The target is a bacterial START domain-containing protein. The site spans strands, helices and loops, including a stretch near the C terminus, and mixes hydrophobic and polar side chains.

Target sequence: MNTVLSDKKVLEMKTQGVQYARRVITHRQKFQTTPDKLFPLLCPTTEYDWMEGWHCELIYSQSSYQEYNAIFKTNYFNMDETWVVSHFEPNRIIEFVRVAEHVSVKVDARITDNLDGTCEGNWIIYVTALTPEGNEMLKQMKPENEPIGILIDALDHYVKYDTIKSLPDGVFNKK

Starting binder, a 63-residue minibinder: MLKFAERFSKEERKEVLEILRAALKNVYGYSDEEIEELEKRASNIDETLDVFYPPMPYFQPGI

In silico complex, binder last:
């Protein structure tokens, strides 16, 4: 697997006079289930079933479920985010674009069927600063930090045990 | 520069501070020493909030 896209691209953008930084985070996980069982759990409306502390506001979806161009809102730490489902291929790909005050986050989640009762989940997350404050946030961010892995571990727990795994203190603000 | 504390009422700020402290340690992998170093940059709770938040810009849930 090629991981060349991470820090090198961020540096190249900076050296070309671009004022706003980007960080790229990846996570790969094998699941003991099939794509048709895993994929539905990647929707903001189903994350209530397994992601302790999760809350969102559905703005638009014809199905009331994940679909192309659905729009959601979240608010954590009094920081609003608007989410758009920007790519949607059932059982294969879901992509979100999230826009907040200081950063924009694109989450690309892809599922590959191993054809033996298991599948691979592959996340690529692009965090792009929108303001000088966002640049400072990305600068202070530890380069090896993968907090998304905490959430993916909770997803794996739910897939295995059909129960909610408690998340560490600090994952969400109350309310 | 970042004015994070102003997003909360005075009564909320203590609780938010402890949530951010837990996030730095449990979610973002900061050691107790690193957190102490950040705290030394601040003179009060509001300033502490303003230095604790910036390292965490992308940890919003949803996958």
């Amino acid at each position: 697997m090629n991981t060349v896209l991470s820090d090198k691209k961020v540096l190249e953008m900076k050296t070309q006079g671009v004022q706003y930084a980007r960080r790229v985070i990846t996570h790969r996980q094998k699941f003991q289930t099939t794509p048709d069982k895993l994929f539905p759990l990647l929707c903001p409306t189903t994350e209530y079933d397994w992601m302790e502390g999760w809350h969102c506001e559905l703005i638009y979806s014809q199905s009331s479920y994940q679909e192309y161009n659905a729009i959601f809102k979240t608010n954590y730490f009094n920081m609003d985010e608007t989410w758009v489902v920007s790519h949607f291929e059932p059982n294969r790909i879901i992509e979100f674009v999230r826009v907040a005050e200081h950063v924009s986050v694109k989450v690309d989640a892809r599922i590959t069927d191993n054809l033996d009762g298991t599948c691979e989940g592959n996340w690529i997350i692009y965090v792009t600063a929108l303001t000088p404050e966002g640049n400072e946030m990305l600068k202070q961010m530890k380069p090896e930090n993968e907090p998304i892995g905490i959430l993916i571990d909770a997803l794996d727990h739910y897939v295995k045990y059909d129960t909610i795994k408690s998340l560490p203190d600090g994952v969400f603000n109350k309310k | 520069m970042l004015k994070f504390a102003e997003r909360f009422s005075k009564e909320e700020r203590k609780e938010v501070l402890e949530i951010l402290r837990a996030a730095l340690k449990n979610v973002y992998g900061y050691s107790d020493e690193e957190i102490e170093e950040l705290e030394k940059r601040a003179s009060n709770i509001d300033e502490t909030l303003d230095v604790f938040y910036p390292p965490m810009p992308y940890f919003q849930p949803g996958i």

All structures and changes in binding described here are computational predictions, not measurements. Substitutions are always in the binder, and each design is compared with the parent sequence, the best one up to that point.

## Design 1: R7F+Y28Q+G62N

Binder Arg7 forms a salt bridge with target Glu101 and hydrogen bonds with Asn78, Tyr28 meets target Asn145 and Pro147, and Gly62 only grazes the target. The design ranks far lower. No reliable binding mode emerges, so the responsibility cannot be assigned.

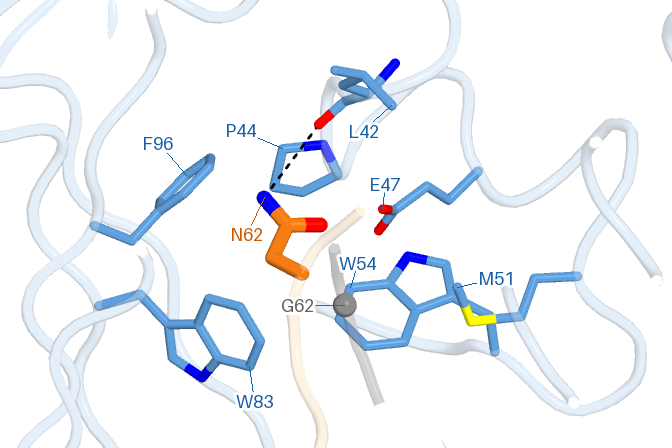
G62N near target Glu47, Met51, Trp54 and Trp83, with the old side chain in gray, the new one in orange and target residues in blue. Only one of the repeated predictions is pictured each time, with dashes for its possible hydrogen bonds; a bond that most other predictions lack is treated as absent in the text.

## Design 2: L2E+N26Q+P57L

Binder Leu2 rests against target His102, Glu133 and Met137, Asn26 hydrogen bonds to the target's Asp169 backbone, and Pro57 contacts target Met137, Leu138 and Met141. The modelled interaction gets weaker. Glu2 disengages, Gln26 loses the hydrogen bond, and Leu57 keeps only Met137. Any of these losses could contribute.

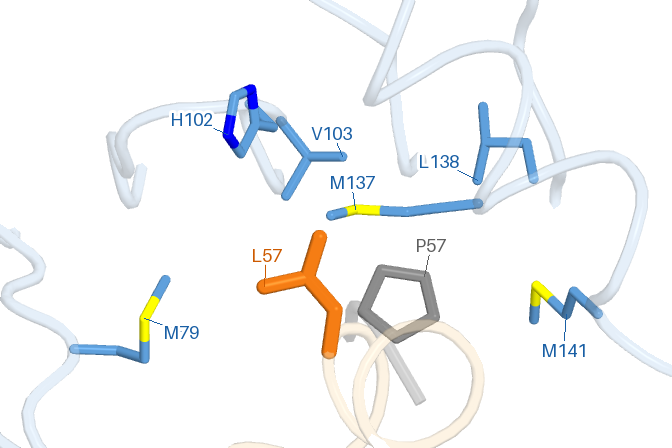
P57L beside target Met137, Leu138 and Met141.

## Design 3: P57R

Binder Pro57, in a loop, sits on target Met137, Leu138 and Met141. Arginine is predicted to be deleterious. It finds no lasting contact, and neighbouring Tyr58 loses target Pro147. This hydrophobic patch probably suits a compact ring that also restrains the backbone.

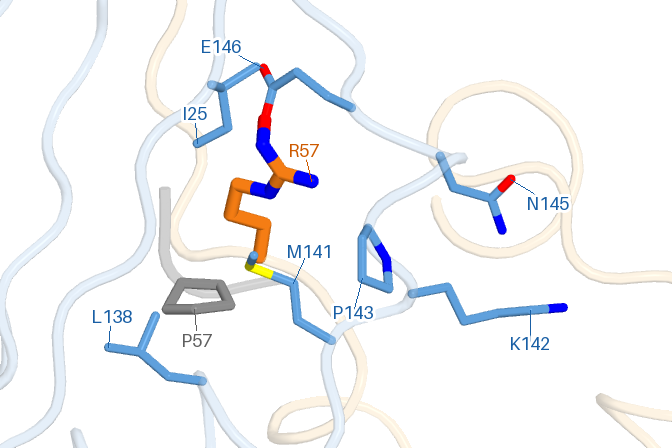
P57R with target Leu138, Met141 and Lys142.

## Design 4: F8E

Binder Phe8, in the N-terminal loop, lies against target Phe77 and Asn78. This substitution comes out far behind in the prediction. Glu8 leaves the target, and binder Leu2 and Arg7 lose contacts too, suggesting that the aromatic ring anchors the whole segment.

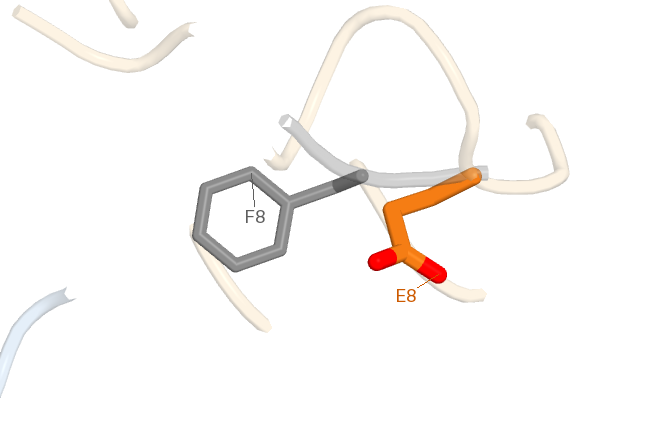
F8E, with the old binder laid onto the new pose and no target residue close enough to draw.

## Design 5: R7F

Besides its bonds to target Glu101 and Asn78, binder Arg7 touches target Met79. The design ranks lower. Phe7 keeps Met79 and the main-chain hydrogen bond to Asn78, but a phenyl ring can supply neither the salt bridge nor the side-chain hydrogen bond, which likely accounts for the drop.

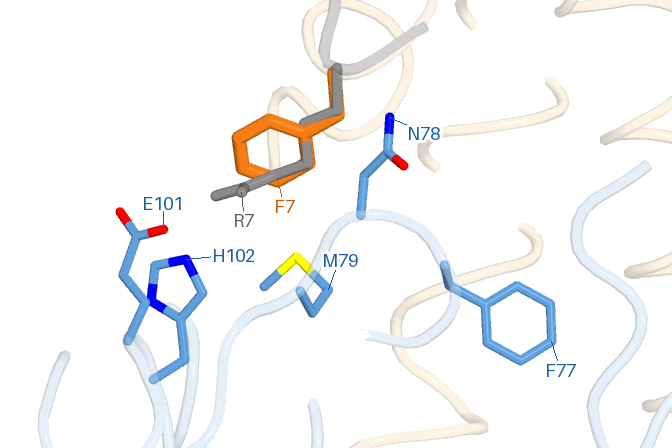
R7F among target Asn78, Met79 and Glu101.

## Design 6: A22R+N26T+Y28L

In the binder's first helix, Ala22 touches target Asp169, Asn26 bonds to that residue's backbone, and Tyr28 meets target Asn145 and Pro147. The combination is expected to hurt greatly. Arg22 gains a salt bridge with Asp169 and Leu28 keeps the old contacts, but Thr26 loses its hydrogen bond, as does binder Gly29 with target Lys142. The new charge pair apparently cannot offset the other changes.

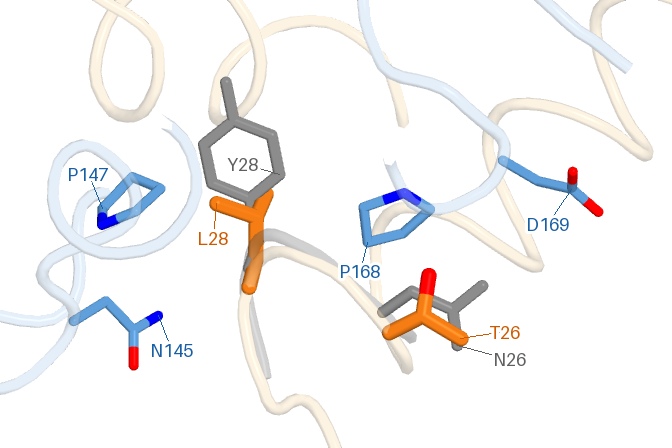
Y28L and N26T with target Asn145, Pro147, Pro168 and Asp169.

## Design 7: L2I+I19Q+Q60I

Binder Leu2 contacts target His102, Glu133 and Met137, Ile19 touches target Phe77 and Asn173, and Gln60 hydrogen bonds with target Glu81 and Arg98. The modelled interaction gets stronger, and this becomes the parent sequence.

Ile2 keeps the same partners. Gln19 keeps its own and adds a hydrogen bond to the backbone of target Lys174. Ile60 trades polar bonds for hydrophobic contact with target Pro147, Leu151 and Val171. Either new interaction could help, but no substitution is tested alone.

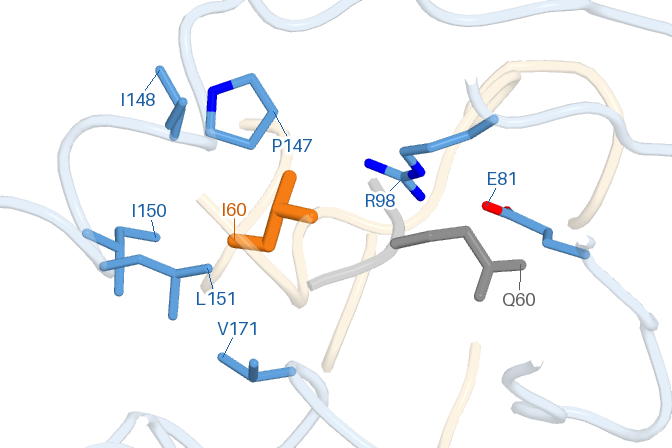
Q60I with target Glu81, Arg98, Pro147, Leu151 and Val171.

## Design 8: Y28L

Binder Tyr28, at the end of the first helix, leans on target Asn145 and Pro147. Leucine comes out behind in the prediction. It only brushes the target, and binder Ile2 and Pro57 also lose contacts. A broad aromatic face probably covers the target's proline better.

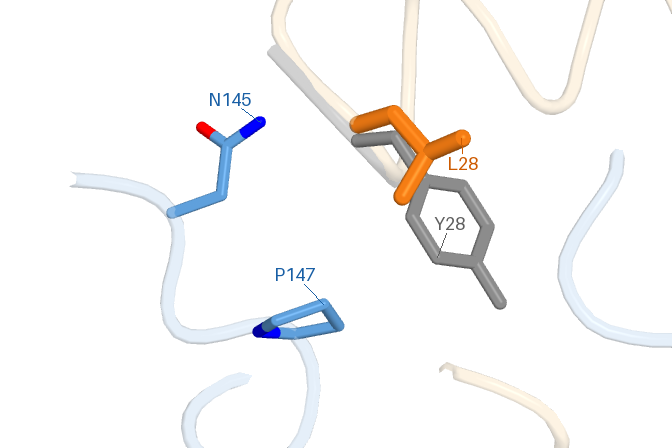
Y28L next to target Asn145 and Pro147.

## Design 9: V16L+L20I+F59L

Binder Val16 grazes target Phe77, Leu20 rests on it, and Phe59 now contacts target Phe77, Met79 and Arg98. The design ranks much lower. Leu16 and Ile20 behave like their predecessors, whereas Leu59 detaches and binder Ile2 and Phe4 lose contacts. The missing ring is a plausible cause, though it is not isolated.

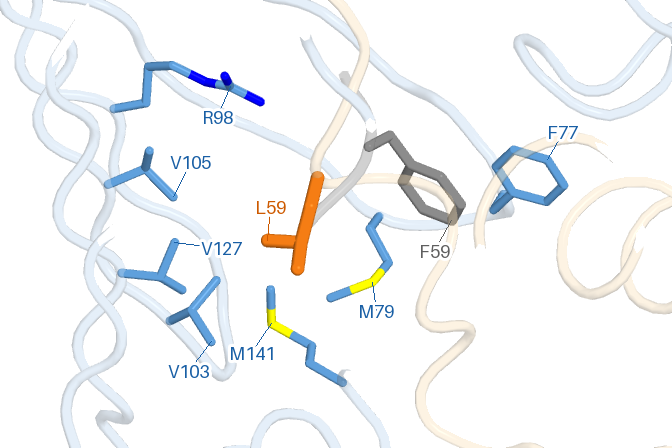
F59L near target Phe77, Met79 and Arg98.

## Design 10: F8H+V16A+A22V

Binder Phe8 contacts target Phe77 and Asn78, Val16 skims Phe77, and Ala22 touches target Asp169. The modelled interaction gets far weaker. Val22 keeps Asp169 and Ala16 stays marginal, but His8 disengages, the binder moves, and Ile2 loses its partners. As with F8E, a more polar residue at position 8 may unseat the N-terminal loop.

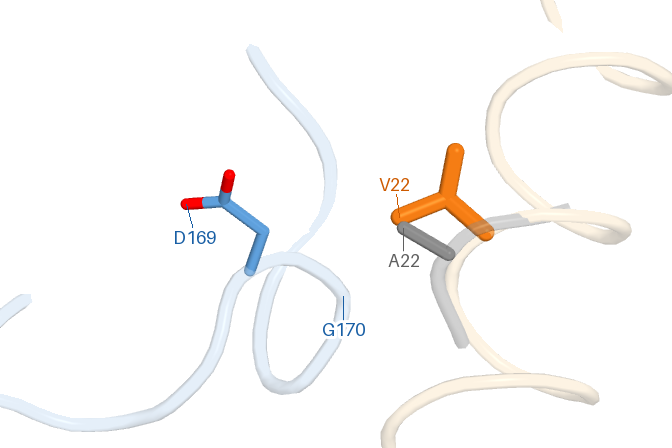
A22V with target Asp169 and Gly170.

## Design 11: Y53L

Binder Tyr53, in the third helix, spans target Met79 and Met137. Leucine is predicted to be strongly deleterious. It holds neither methionine, and nothing else is reported to change at the interface. Methionine pairs well with aromatic rings, and leucine probably lacks the reach to bridge these two.

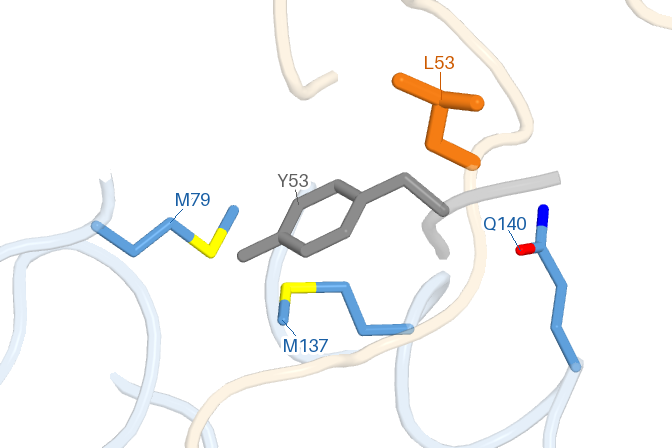
Y53L with target Met79, Met137 and Gln140.

## Design 12: P54M

Binder Pro54, also in the third helix, touches target Met137. Methionine comes out ahead in the prediction and enters the parent sequence. It keeps Met137 and reaches target Glu136, while binder Met1 gains a backbone hydrogen bond to target Glu133. The longer, flexible side chain likely covers more of this target helix, and removing proline may also favour the binder's helix.

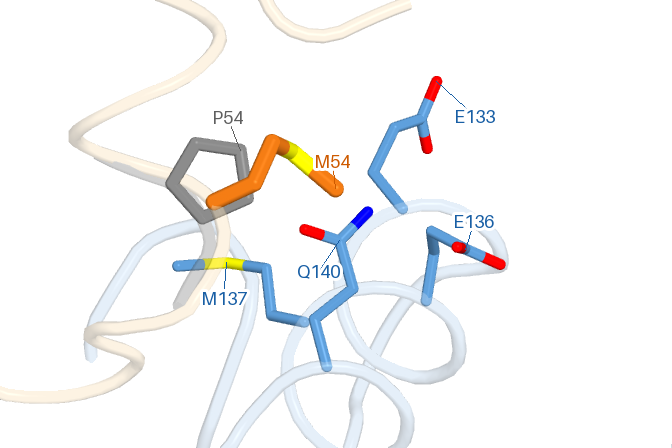
P54M along target Glu133, Glu136, Met137 and Gln140.

## Design 13: V16Y

Binder Val16, in the first helix, makes only glancing contact with target Phe77. The design ranks far lower. Tyr16 hydrogen bonds to target Asn173, but binder Met1, Phe4 and Tyr53 lose target Glu133, Phe77 and Met137, respectively. The bulky ring may displace more useful contacts than it adds.

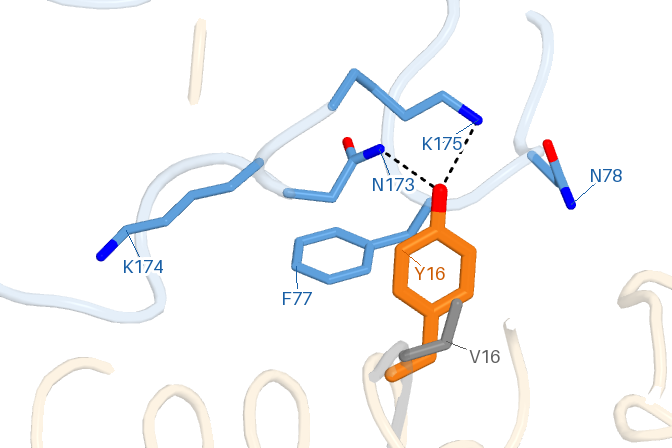
V16Y near target Phe77, Asn173 and Lys174.

## Design 14: P61N

Binder Pro61, in the C-terminal loop, now sits lightly against target Arg98, Leu151 and Val171. Asparagine is predicted to be neutral and is not carried forward. It hydrogen bonds to Arg98 and contacts target Tyr76 and Phe172, while binder Val27 loses target Pro147. Gains and losses may cancel.

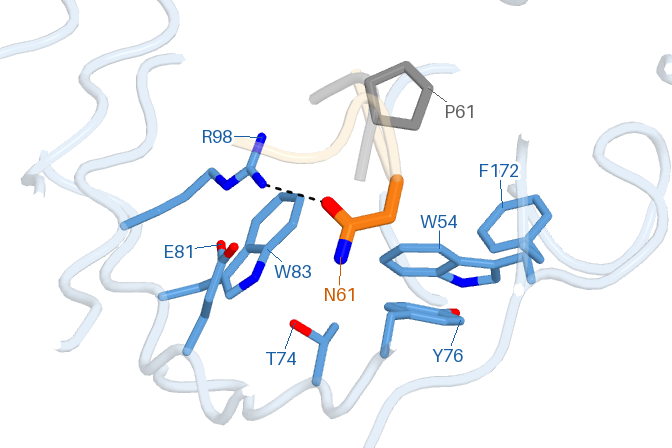
P61N with target Tyr76, Arg98 and Phe172, the old binder laid onto the new pose.

## Design 15: Q19R+M54R+P61H

Binder Gln19 bonds to the target's Lys174 backbone, Met54 covers target Glu136 and Met137, and Pro61 is only lightly engaged. The combination is expected to hurt. Arg19 bonds to the backbone of target Phe172 instead, and Arg54 leaves both partners for target Gln140. His61 gains aromatic neighbours and a hydrogen bond to target Arg98. Losing the methionine's contacts may outweigh these gains, though the effects cannot be separated.

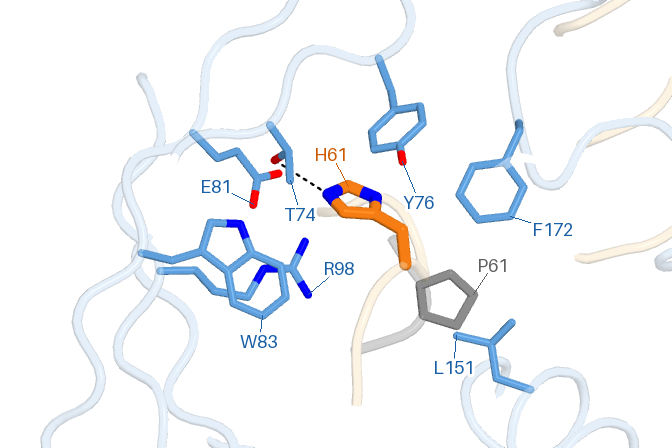
P61H with target Tyr76, Arg98 and Phe172, the old binder laid onto the new pose.

## Design 16: R7I

Binder Arg7 still engages target Asn78, Met79 and Glu101. With isoleucine, the modelled interaction gets much weaker. Ile7 merely touches Asn78, without the hydrogen bonds or salt bridge. Together with R7F, this suggests that hydrophobic bulk cannot replace arginine's polar network.

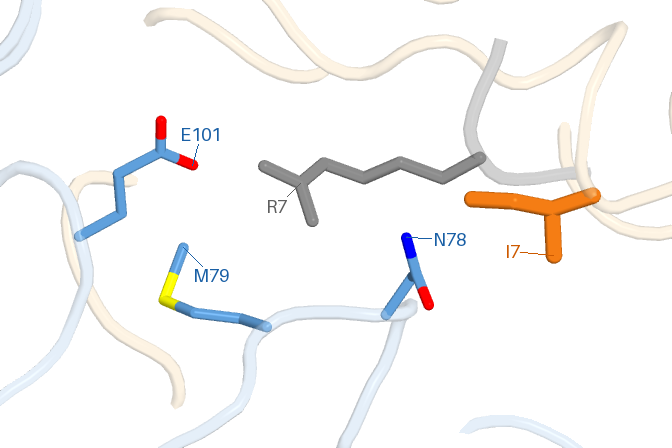
R7I beside target Asn78, Met79 and Glu101.

## Design 17: F4H+A22W+I60R

Binder Phe4 lies on target Phe77 and Met79, Ala22 touches target Asp169, and Ile60 has no persistent contact in the current parent sequence. The design comes out far behind in the prediction. The binder cannot be placed reliably, so there are no contacts to explain the result.

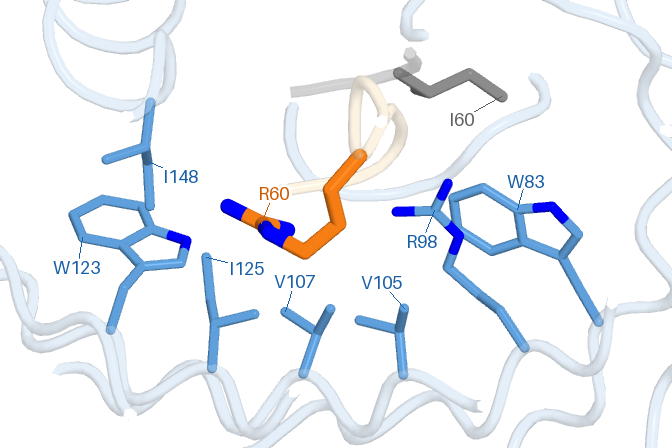
I60R near target Trp83, Arg98 and Trp123.

## What the target wants

The best design carries L2I+I19Q+P54M+Q60I. It ranks far higher than the start and has a confidently predicted interface.

Final sequence: MIKFAERFSKEERKEVLEQLRAALKNVYGYSDEEIEELEKRASNIDETLDVFYMPMPYFIPGI

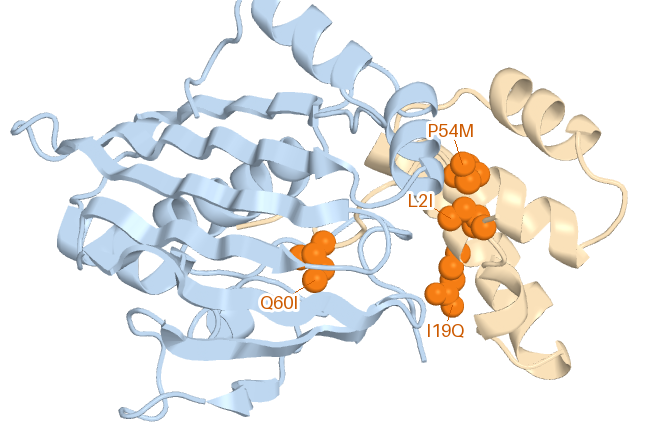
The final complex, with the target in pale blue, the binder in pale orange and the side chains that differ from the start as orange spheres.

The predictions favour aromatic and hydrophobic cover over target Phe77, Met79 and Met137. Single substitutions support keeping binder Phe8 against Phe77, Tyr53 across the two methionines, and compact Pro57 on target Met137, Leu138 and Met141. They also favour methionine over proline at binder position 54, and tyrosine over leucine at 28, against target Pro147. The case for binder Ile2, Phe4 and Phe59 rests on their contacts and on combined substitutions.

Among polar contacts, binder Arg7 is the best supported, pairing with target Glu101 and Asn78. Binder Gln19 and Asn26 hydrogen bond to the target's C-terminal backbone, though neither is tested alone. Binder position 61 tolerates asparagine, and Ile60 has no stable target partner in the final model.

The predictions disfavour charge at binder positions 8 and 57, hydrophobic replacements for Arg7, leucine in place of the interface tyrosines, and a large ring at 16. An added hydrogen bond or salt bridge is not expected to be enough when established contacts are lost along with it.